Side-chain changes in a minibinder against a putative zinc protease domain

The target is a putative ATP-dependent zinc protease domain-containing protein from Rhodobacterales, and the sequence used here may be just one domain of it. Its site spans strands, loops and a stretch of helix, with many arginines and lysines and an exposed phenylalanine.

Target sequence: MKNNPQPLSQSLCVIGWHECISLPELGLNEFAVKVDTGAKTTALHADDITVFHKDDVKWVRFRSPDVPGSSQRMCEFPVFTKRDITNTSGQPETRIVIRTPMVLAGRKWKIDISLTDRGTMRFPLILGRRALRNRNIVVHPGQSYLVSAKPSFEGSKP

Starting minibinder, 88 residues: QNPLLSSSYVIKKDDDGEIYIDAALYVNGEMVEDFDFELEDENINLVTLSDEDIPGLSKKDKKEMKKIFKKLKKIVKKIIKILKKLLQ

Co-folded model of the target and the binder:
Amino acid sequence: MKNNPQPLSQSLCVIGWHECISLPELGLNEFAVKVDTGAKTTALHADDITVFHKDDVKWVRFRSPDVPGSSQRMCEFPVFTKRDITNTSGQPETRIVIRTPMVLAGRKWKIDISLTDRGTMRFPLILGRRALRNRNIVVHPGQSYLVSAKPSFEGSKP
Amino acid sequence: QNPLLSSSYVIKKDDDGEIYIDAALYVNGEMVEDFDFELEDENINLVTLSDEDIPGLSKKDKKEMKKIFKKLKKIVKKIIKILKKLLQ
Repeated sequence: MKNNPQPLSQSLCVIGWHECISLPELGLNEFAVKVDTGAKTTALHADDITVFHKDDVKWVRFRSPDVPGSSQRMCEFPVFTKRDITNTSGQPETRIVIRTPMVLAGRKWKIDISLTDRGTMRFPLILGRRALRNRNIVVHPGQSYLVSAKPSFEGSKP
Repeated sequence: QNPLLSSSYVIKKDDDGEIYIDAALYVNGEMVEDFDFELEDENINLVTLSDEDIPGLSKKDKKEMKKIFKKLKKIVKKIIKILKKLLQ
């Protein structure tokens, strides 16, 4: 099976609803995520989210989530965009979005990640449908780790 | 041999009815980079194309691809501006 002579760009890639991904620029390697096609934008739990300016560009500083096998680090990224959403109390809530490479299924591409300090309690990252669209990827709702190795630890520390 | 370097952009509508721009870079007809842009995206100029994004090209061809990408970003920004006017 591993002797497939080449990947075809047209080949359908089936991933599980749990997979491991890497976010190399955040120092997160092969950590478990929930794939959730009900979510538009990928969400990452981050602590100490602070916006600052460098050379007239908005930047965000945050602490990466605590995942098995990776050390937490303070990350700094240019703010790619932000979105104001109205929360249940009727107040605007601004969400900062970064754009950074993701590795999934041996493929590397840039995705948009919203930063939140109220991320999933079970998974530090929810991989949203916009990160997967137009890549011939489908999500199997009943199977996990179809394209990544099952980790020794699943889930995150709240 | 000189590779064919090109780009594309397509205005698409997802199943939620939201419009986005699907942009891509190609070497000899094969996609090497893909970029989605939403109408709310603010800092499109900050999206960069590094040498690691386009491996296997000569230094000269990487420079040419970065020029193509810069032009692509300008077009995307103009399209977003127009679409915002039409939809508002």

At the start, acidic binder side chains pair with target Lys40, Arg83, Lys110, Arg129, Arg130, Arg133 and Arg135, and a binder loop runs along target Val79, Phe80 and Thr81. Every structure and binding effect described here is a computational prediction, not a measurement.

Design 1 carries p.Glu18Asp + p.Glu40Gly and is predicted to associate with the target more readily than the starting binder. On the binder's second strand, the shorter Asp18 keeps the salt bridges to target Lys40 and Arg130. Loop position 40 hydrogen-bonds to target Thr81 through its backbone, which glycine can still do, and binder Asp16 now rests against target Lys40. The contacts differ too little to explain the gain or assign it to either change. Both are carried forward.

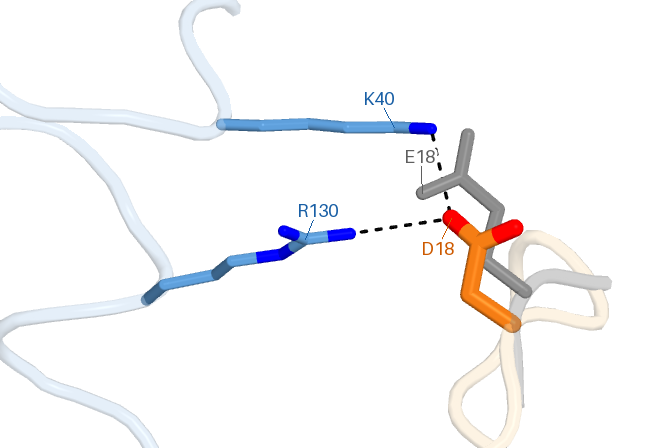
The p.Glu18Asp change, with the old side chain in gray, the new one in orange, and target Lys40 and Arg130 in blue. Only one of the repeated predictions is pictured each time, with dashes for its possible hydrogen bonds; the text counts only contacts that most of the models share.

Design 2 is p.Tyr26Asn + p.Asp41Gly. Predicted verdict: a loss against the best design so far. Binder position 26, on the second strand, has no stable target contact in either form. In the loop, Asp41 lies against target Phe80 and pairs with Arg83, whereas glycine offers only a backbone hydrogen bond to target Thr81, and the binder shifts. The missing carboxylate is a plausible cause, though position 26 could matter through the fold. Neither change is kept.

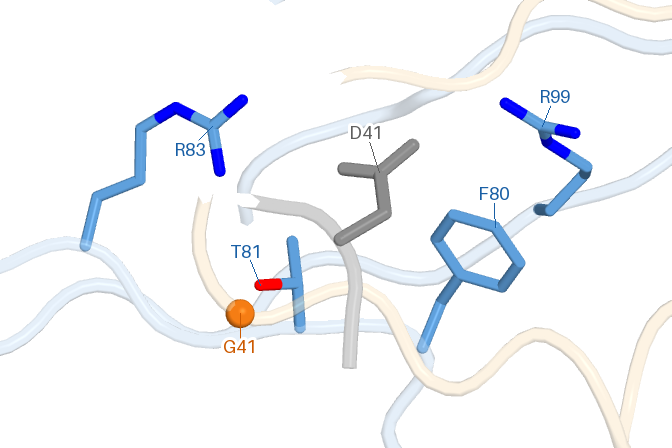
The p.Asp41Gly change beside target Phe80, Thr81, Arg83 and Arg99.

With p.Ile44Trp + p.Asp53Lys in place, design 3 is predicted to fall far short of the best design so far. Both positions are in binder loop regions. Trp44 leans on target Phe80, which isoleucine only grazes, but binder Phe37 loses its packing there and binder Asn43 loses a hydrogen bond to that residue's backbone. Lys53 gives up the salt bridge to target Lys110 and brings a positive charge near Lys108. Crowding and charge reversal may both contribute, and the pair is dropped.

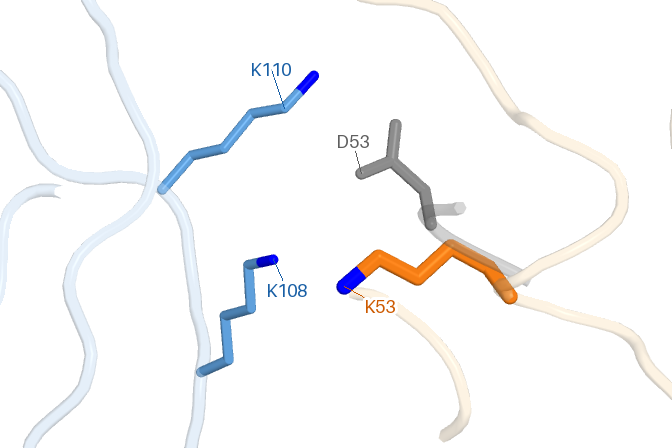
The p.Asp53Lys change with target Lys108 and Lys110.

Design 4, the p.Asp22Tyr variant, is modelled as a stronger binder than the best design so far. On the binder's second strand, Asp22 hydrogen-bonds to target Asn134, while tyrosine packs against it instead. As the only change, it earns the credit. A ring may cover this neutral amide at a lower cost in lost hydration than a carboxylate pays. Tyr22 joins Asp18 and Gly40 in the binder.

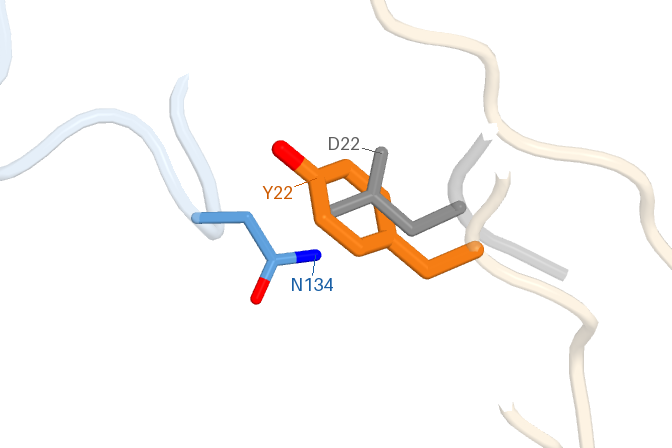
The p.Asp22Tyr change next to target Asn134.

Design 5 carries p.Asp16Trp + p.Phe37Gln and is expected to associate less readily than the best design so far. Binder loop residue Asp16 touches target Lys40 and pairs with Arg129. Tryptophan lies against target Gly38 and Arg129 but cannot form a salt bridge. Position 37, on the binder's third strand, makes only glancing contact either way. The binder moves and its acids swap partners, with Asp14 losing target Arg133 and Asp18 losing target Arg130, which suggests a disturbed charge network. Both changes are discarded.

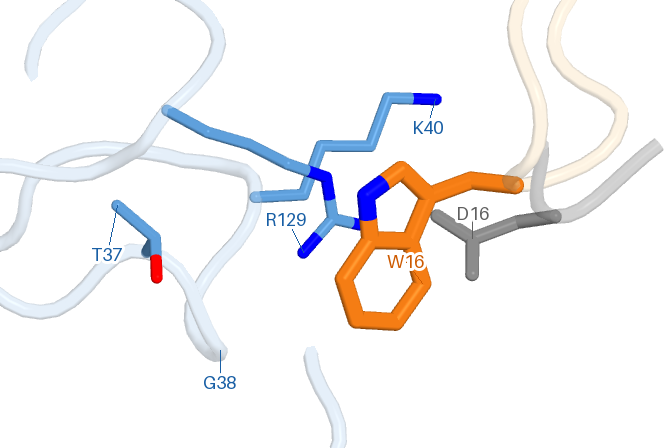
The p.Asp16Trp change among target Thr37, Gly38, Lys40 and Arg129.

Design 6 is p.Phe37Lys + p.Ser58Gln. Computed verdict: a large loss, so neither stays. Binder Phe37 only brushes target Arg99, lysine finds no lasting partner, and loop position 58 has none before or after. Yet the binder shifts, and its residues 40, 42 and 43 lose backbone hydrogen bonds to target Phe80 and Thr81. Phe37 may help position that loop, and lysine may be unwelcome near so many arginines, but neither idea is tested alone.

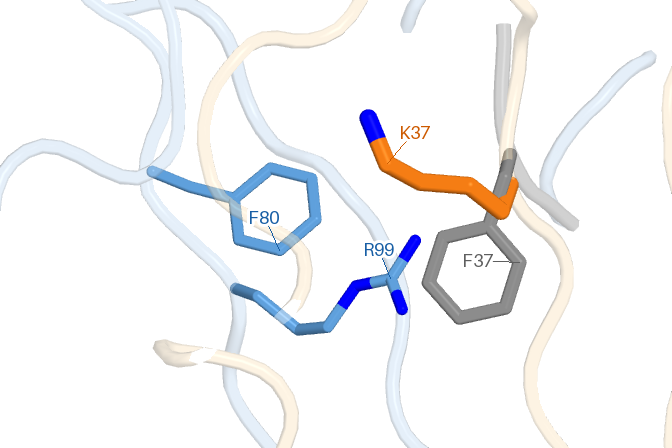
The p.Phe37Lys change with target Phe80 and Arg99.

With p.Glu33Asp + p.Leu46Asn, design 7 is predicted to underperform the best design so far. On the third strand, Asp33 loses faint contacts with target Leu8 and Lys110. In the loop, Leu46 rests on target Val57, while asparagine hydrogen-bonds to the backbone of target Val79 and touches Phe80. Binder Asn43 loses its own bonds to those residues as the binder moves, so the new amide may be competing with it. The pair is set aside.

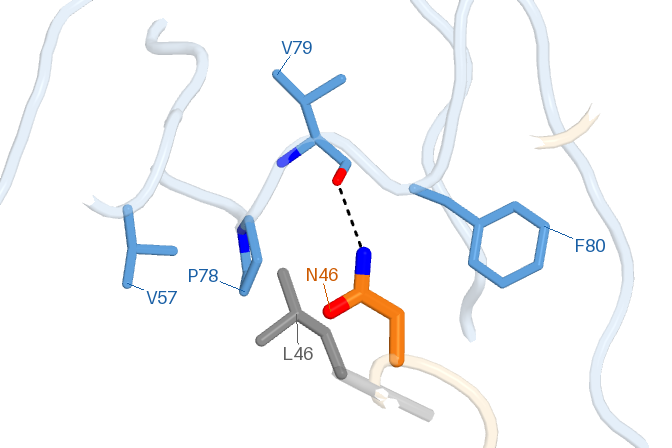
The p.Leu46Asn change near target Val57, Pro78, Val79 and Phe80.

Design 8, the p.Met31Gln + p.Pro55Glu variant, is about level with the best design so far in predicted binding. Met31, on the binder's third strand, packs against target Leu8 and shares a backbone hydrogen bond with it, whereas glutamine just skims target Gln6 and Pro7. Loop position 55 loses its contact with target Pro5. Elsewhere, binder Glu52 gains a salt bridge to target Lys108 as binder Asp53 loses its own to target Lys110. These contacts with the target's N-terminal stretch seem to count for little. Neither change is adopted.

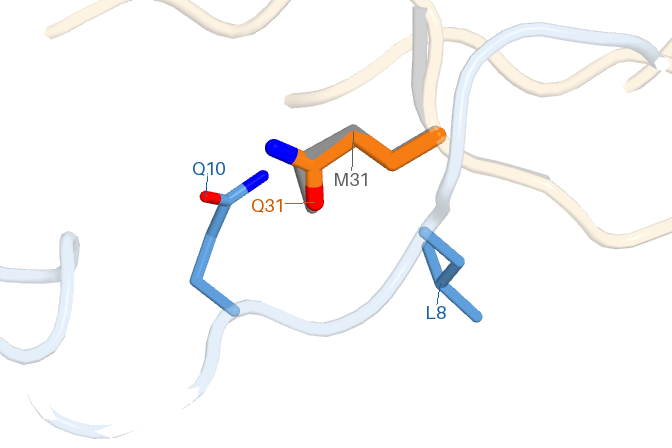
The p.Met31Gln change beside target Leu8 and Gln10.

Design 9 carries p.Glu42Asp + p.Ser50Ile and is computed to associate less readily than the best design so far. Loop residue 42 keeps its backbone hydrogen bond to target Thr81, and loop residue 50 has no persistent target contact in either form. The binder nevertheless shifts, losing the bond from its Gly40 to target Thr81 and from its Asn43 to target Val79. Contacts at the changed positions do not explain this, and the pair is dropped.

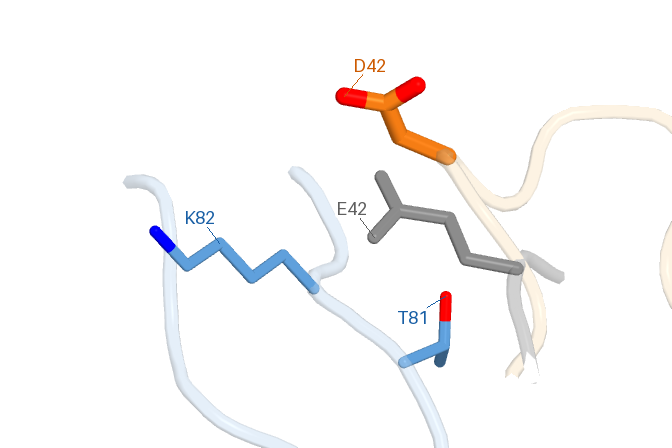
The p.Glu42Asp change near target Thr81 and Lys82, with the old binder laid onto the new pose.

Design 10 is p.Glu42Asp alone. Predicted verdict: neutral. Binder Asp42 keeps the backbone bond to target Thr81 and adds further hydrogen bonding and packing there, again with a shift in pose. Extra contacts evidently need not bring a gain. The result also suggests that the loss in design 9 comes from Ile50, alone or in combination. The change is not kept.

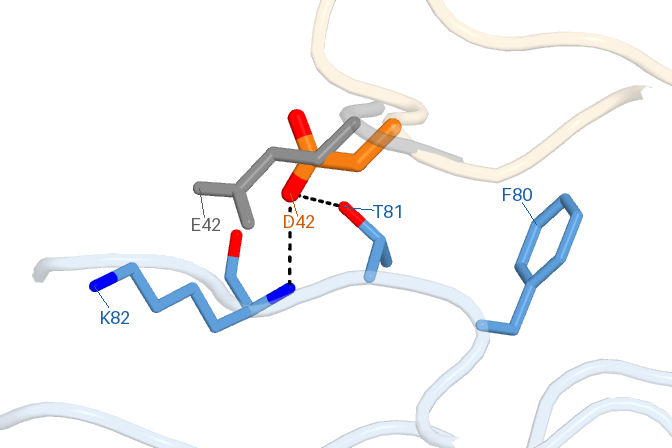
The p.Glu42Asp change with target Phe80, Thr81 and Lys82.

With p.Glu38Asp + p.Asp41Val in the binder loop, design 11 is predicted to do far worse than the best design so far. Glu38 bridges target Arg130 and Arg133, while the shorter aspartate pairs with target Arg83 instead. Val41 still touches target Phe80 but has no charge for Arg83. The binder slides, shedding backbone bonds to target Phe80 and Thr81. Reach at 38 and charge at 41 may both matter, and neither change is retained.

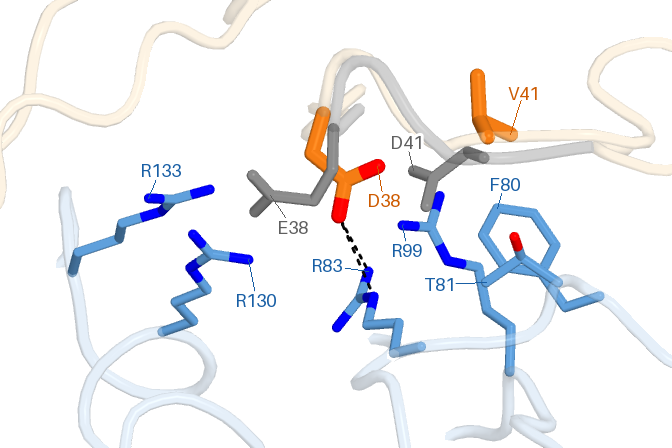
The p.Glu38Asp + p.Asp41Val changes among target Phe80, Arg83, Arg130 and Arg133.

Design 12, the p.Asp16Phe + p.Asp18Ile variant, is modelled as a far weaker binder than the best design so far. Hydrophobic side chains replace the acids that pair with target Lys40, Arg129 and Arg130. The variant cannot be placed reliably on the target, so its contacts are unknown. Leaving that basic patch without these partners is the likely cause. Both aspartates stay.

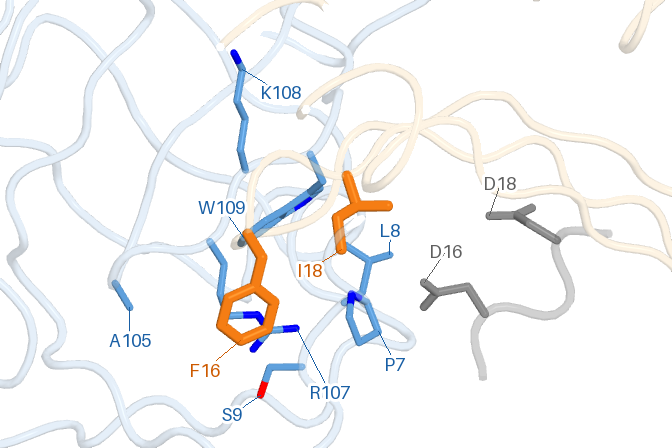
The p.Asp16Phe + p.Asp18Ile variant laid onto the earlier design's pose, with target residues including Leu8, Arg107, Lys108 and Trp109.

Design 13 carries p.Asp36Tyr and is expected to associate about as readily as the best design so far. This third-strand position keeps its backbone bond to target Arg99 and trades a salt bridge with target Arg133 for packing and hydrogen bonds at Arg133 and Asn134. Binder Asp14 and Tyr20 lose their polar links to those same residues, so gains and losses may cancel. Asp36 remains.

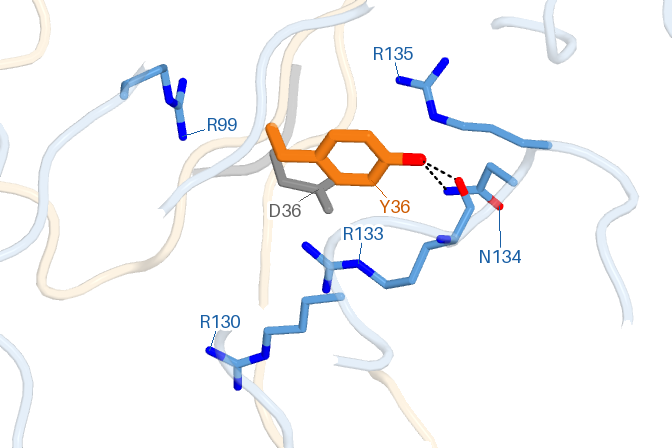
The p.Asp36Tyr change with target Arg99, Arg130, Arg133, Asn134 and Arg135.

Design 14 is p.Asp18Glu + p.Glu38Tyr. Predicted verdict: a large loss, and both are discarded. Binder Glu18 holds target Arg130 but lets go of Lys40. Binder Tyr38 still lies against target Arg130, but hydrogen bonds replace the salt bridges to Arg130 and Arg133. Together with design 11, this suggests that position 38 needs both charge and length, although neither design changes it alone.

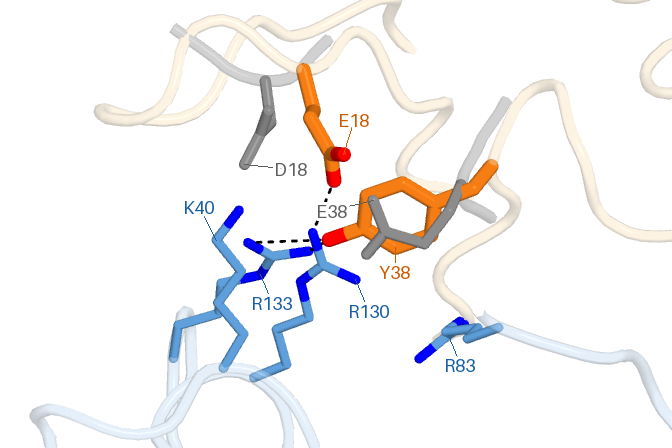
The p.Asp18Glu + p.Glu38Tyr changes with target Lys40, Arg83, Arg130 and Arg133.

With p.Gly56Asn in place, design 15 is predicted to roughly match the best design so far. The binder's loop glycine hardly reaches target Pro5, and asparagine settles against target Asn4. As in design 8, contact near the target's N-terminus seems to make little difference. Gly56 stays.

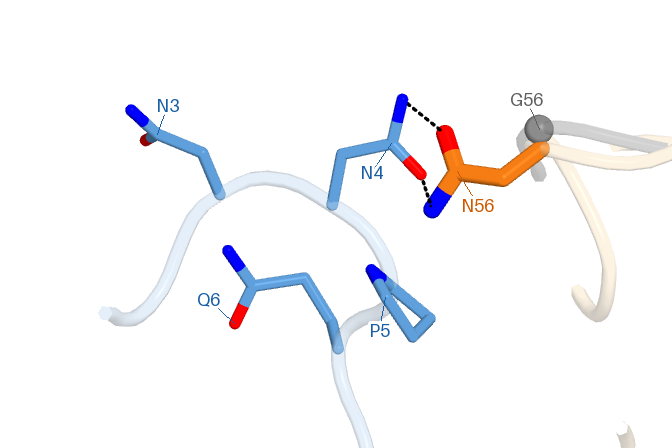
The p.Gly56Asn change beside target Asn3, Asn4, Pro5 and Gln6.

Design 16, the p.Leu5Phe + p.Leu46Ile variant, is computed to be a stronger binder than the best design so far. Position 5, on the binder's first strand, has no lasting target contact in either form. Loop residue 46 moves from target Val57 onto Pro78 and Phe80, a nonpolar surface suited to isoleucine. Binder Asp16 and Glu52 gain salt bridges to target Lys40 and Lys108, respectively. Target Lys110 gains a hydrogen bond with binder Thr48 but loses binder Asp53. Ile46 is the more direct explanation, though Phe5 could act through the fold. Both are carried forward.

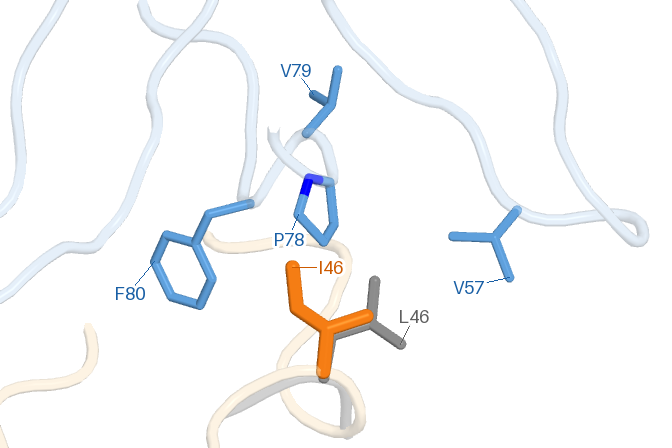
The p.Leu46Ile change near target Val57, Pro78, Val79 and Phe80.

Design 17 carries p.Asp41Gln and is predicted to associate far less readily than the best design so far. In the binder loop, glutamine keeps the packing against target Phe80 and removes a like-charge approach to target Asp112, but forfeits the salt bridge to Arg83. Binder Glu38 picks up that arginine and loses its packing on target Arg130, while binder Gly40 loses its bond to target Thr81. The charge at 41 appears to outweigh any repulsion, consistent with the glycine and valine variants. Asp41 is retained.

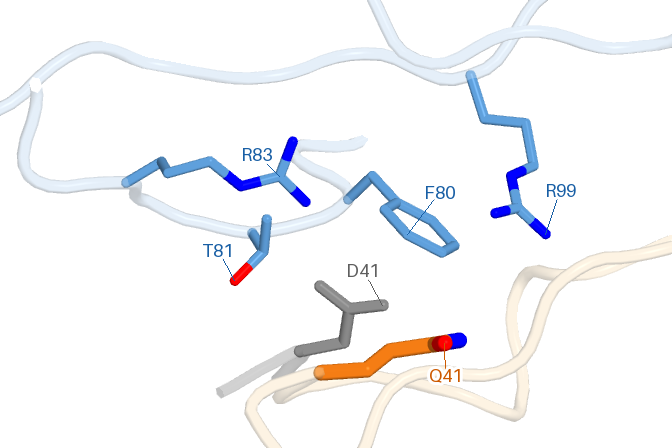
The p.Asp41Gln change with target Phe80, Thr81, Arg83 and Arg99.

The best design overall is design 16, which differs from the start by p.Leu5Phe + p.Glu18Asp + p.Asp22Tyr + p.Glu40Gly + p.Leu46Ile. It is predicted to bind far better than the starting minibinder, and its interface is modelled with confidence.

Final sequence: QNPLFSSSYVIKKDDDGDIYIYAALYVNGEMVEDFDFELGDENINIVTLSDEDIPGLSKKDKKEMKKIFKKLKKIVKKIIKILKKLLQ

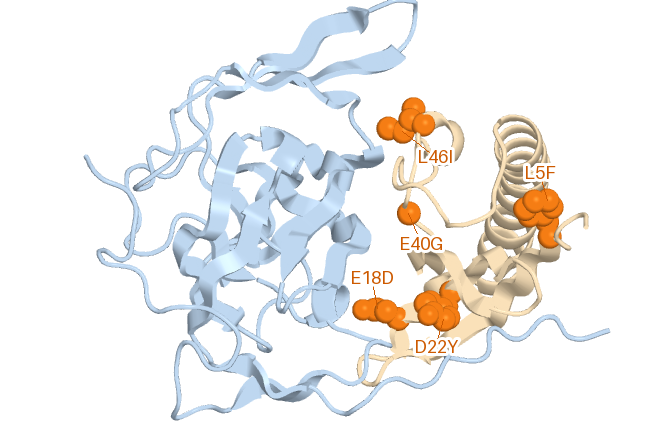
The whole final complex, with the target in pale blue, the binder in pale orange and the side chains that differ from the start as orange spheres.

The predictions favor a binder that meets this target's basic residues with well-placed acids. The clearest case is binder Asp41, paired with target Arg83. Combined changes also support a full-length glutamate at 38 for target Arg130 and Arg133, and aspartates at 16 and 18 for target Lys40, Arg129 and Arg130. Where the target is uncharged, they favor packing: binder Tyr22 on target Asn134 and, less certainly, binder Ile46 on target Pro78 and Phe80. Binder residues 40 to 43 are best left hydrogen-bonded along target Val79 to Thr81, with glycine sufficient at 40.

The predictions tolerate tyrosine at binder position 36, aspartate at 42 and the changes facing the target's N-terminus, without rewarding them. They disfavor removing the charge at 41. On the weaker evidence of paired changes, they also disfavor hydrophobic residues at 16 and 18, a shorter or neutral residue at 38, polar replacements at 37 or 46, isoleucine at 50, and tryptophan at 44 together with lysine at 53.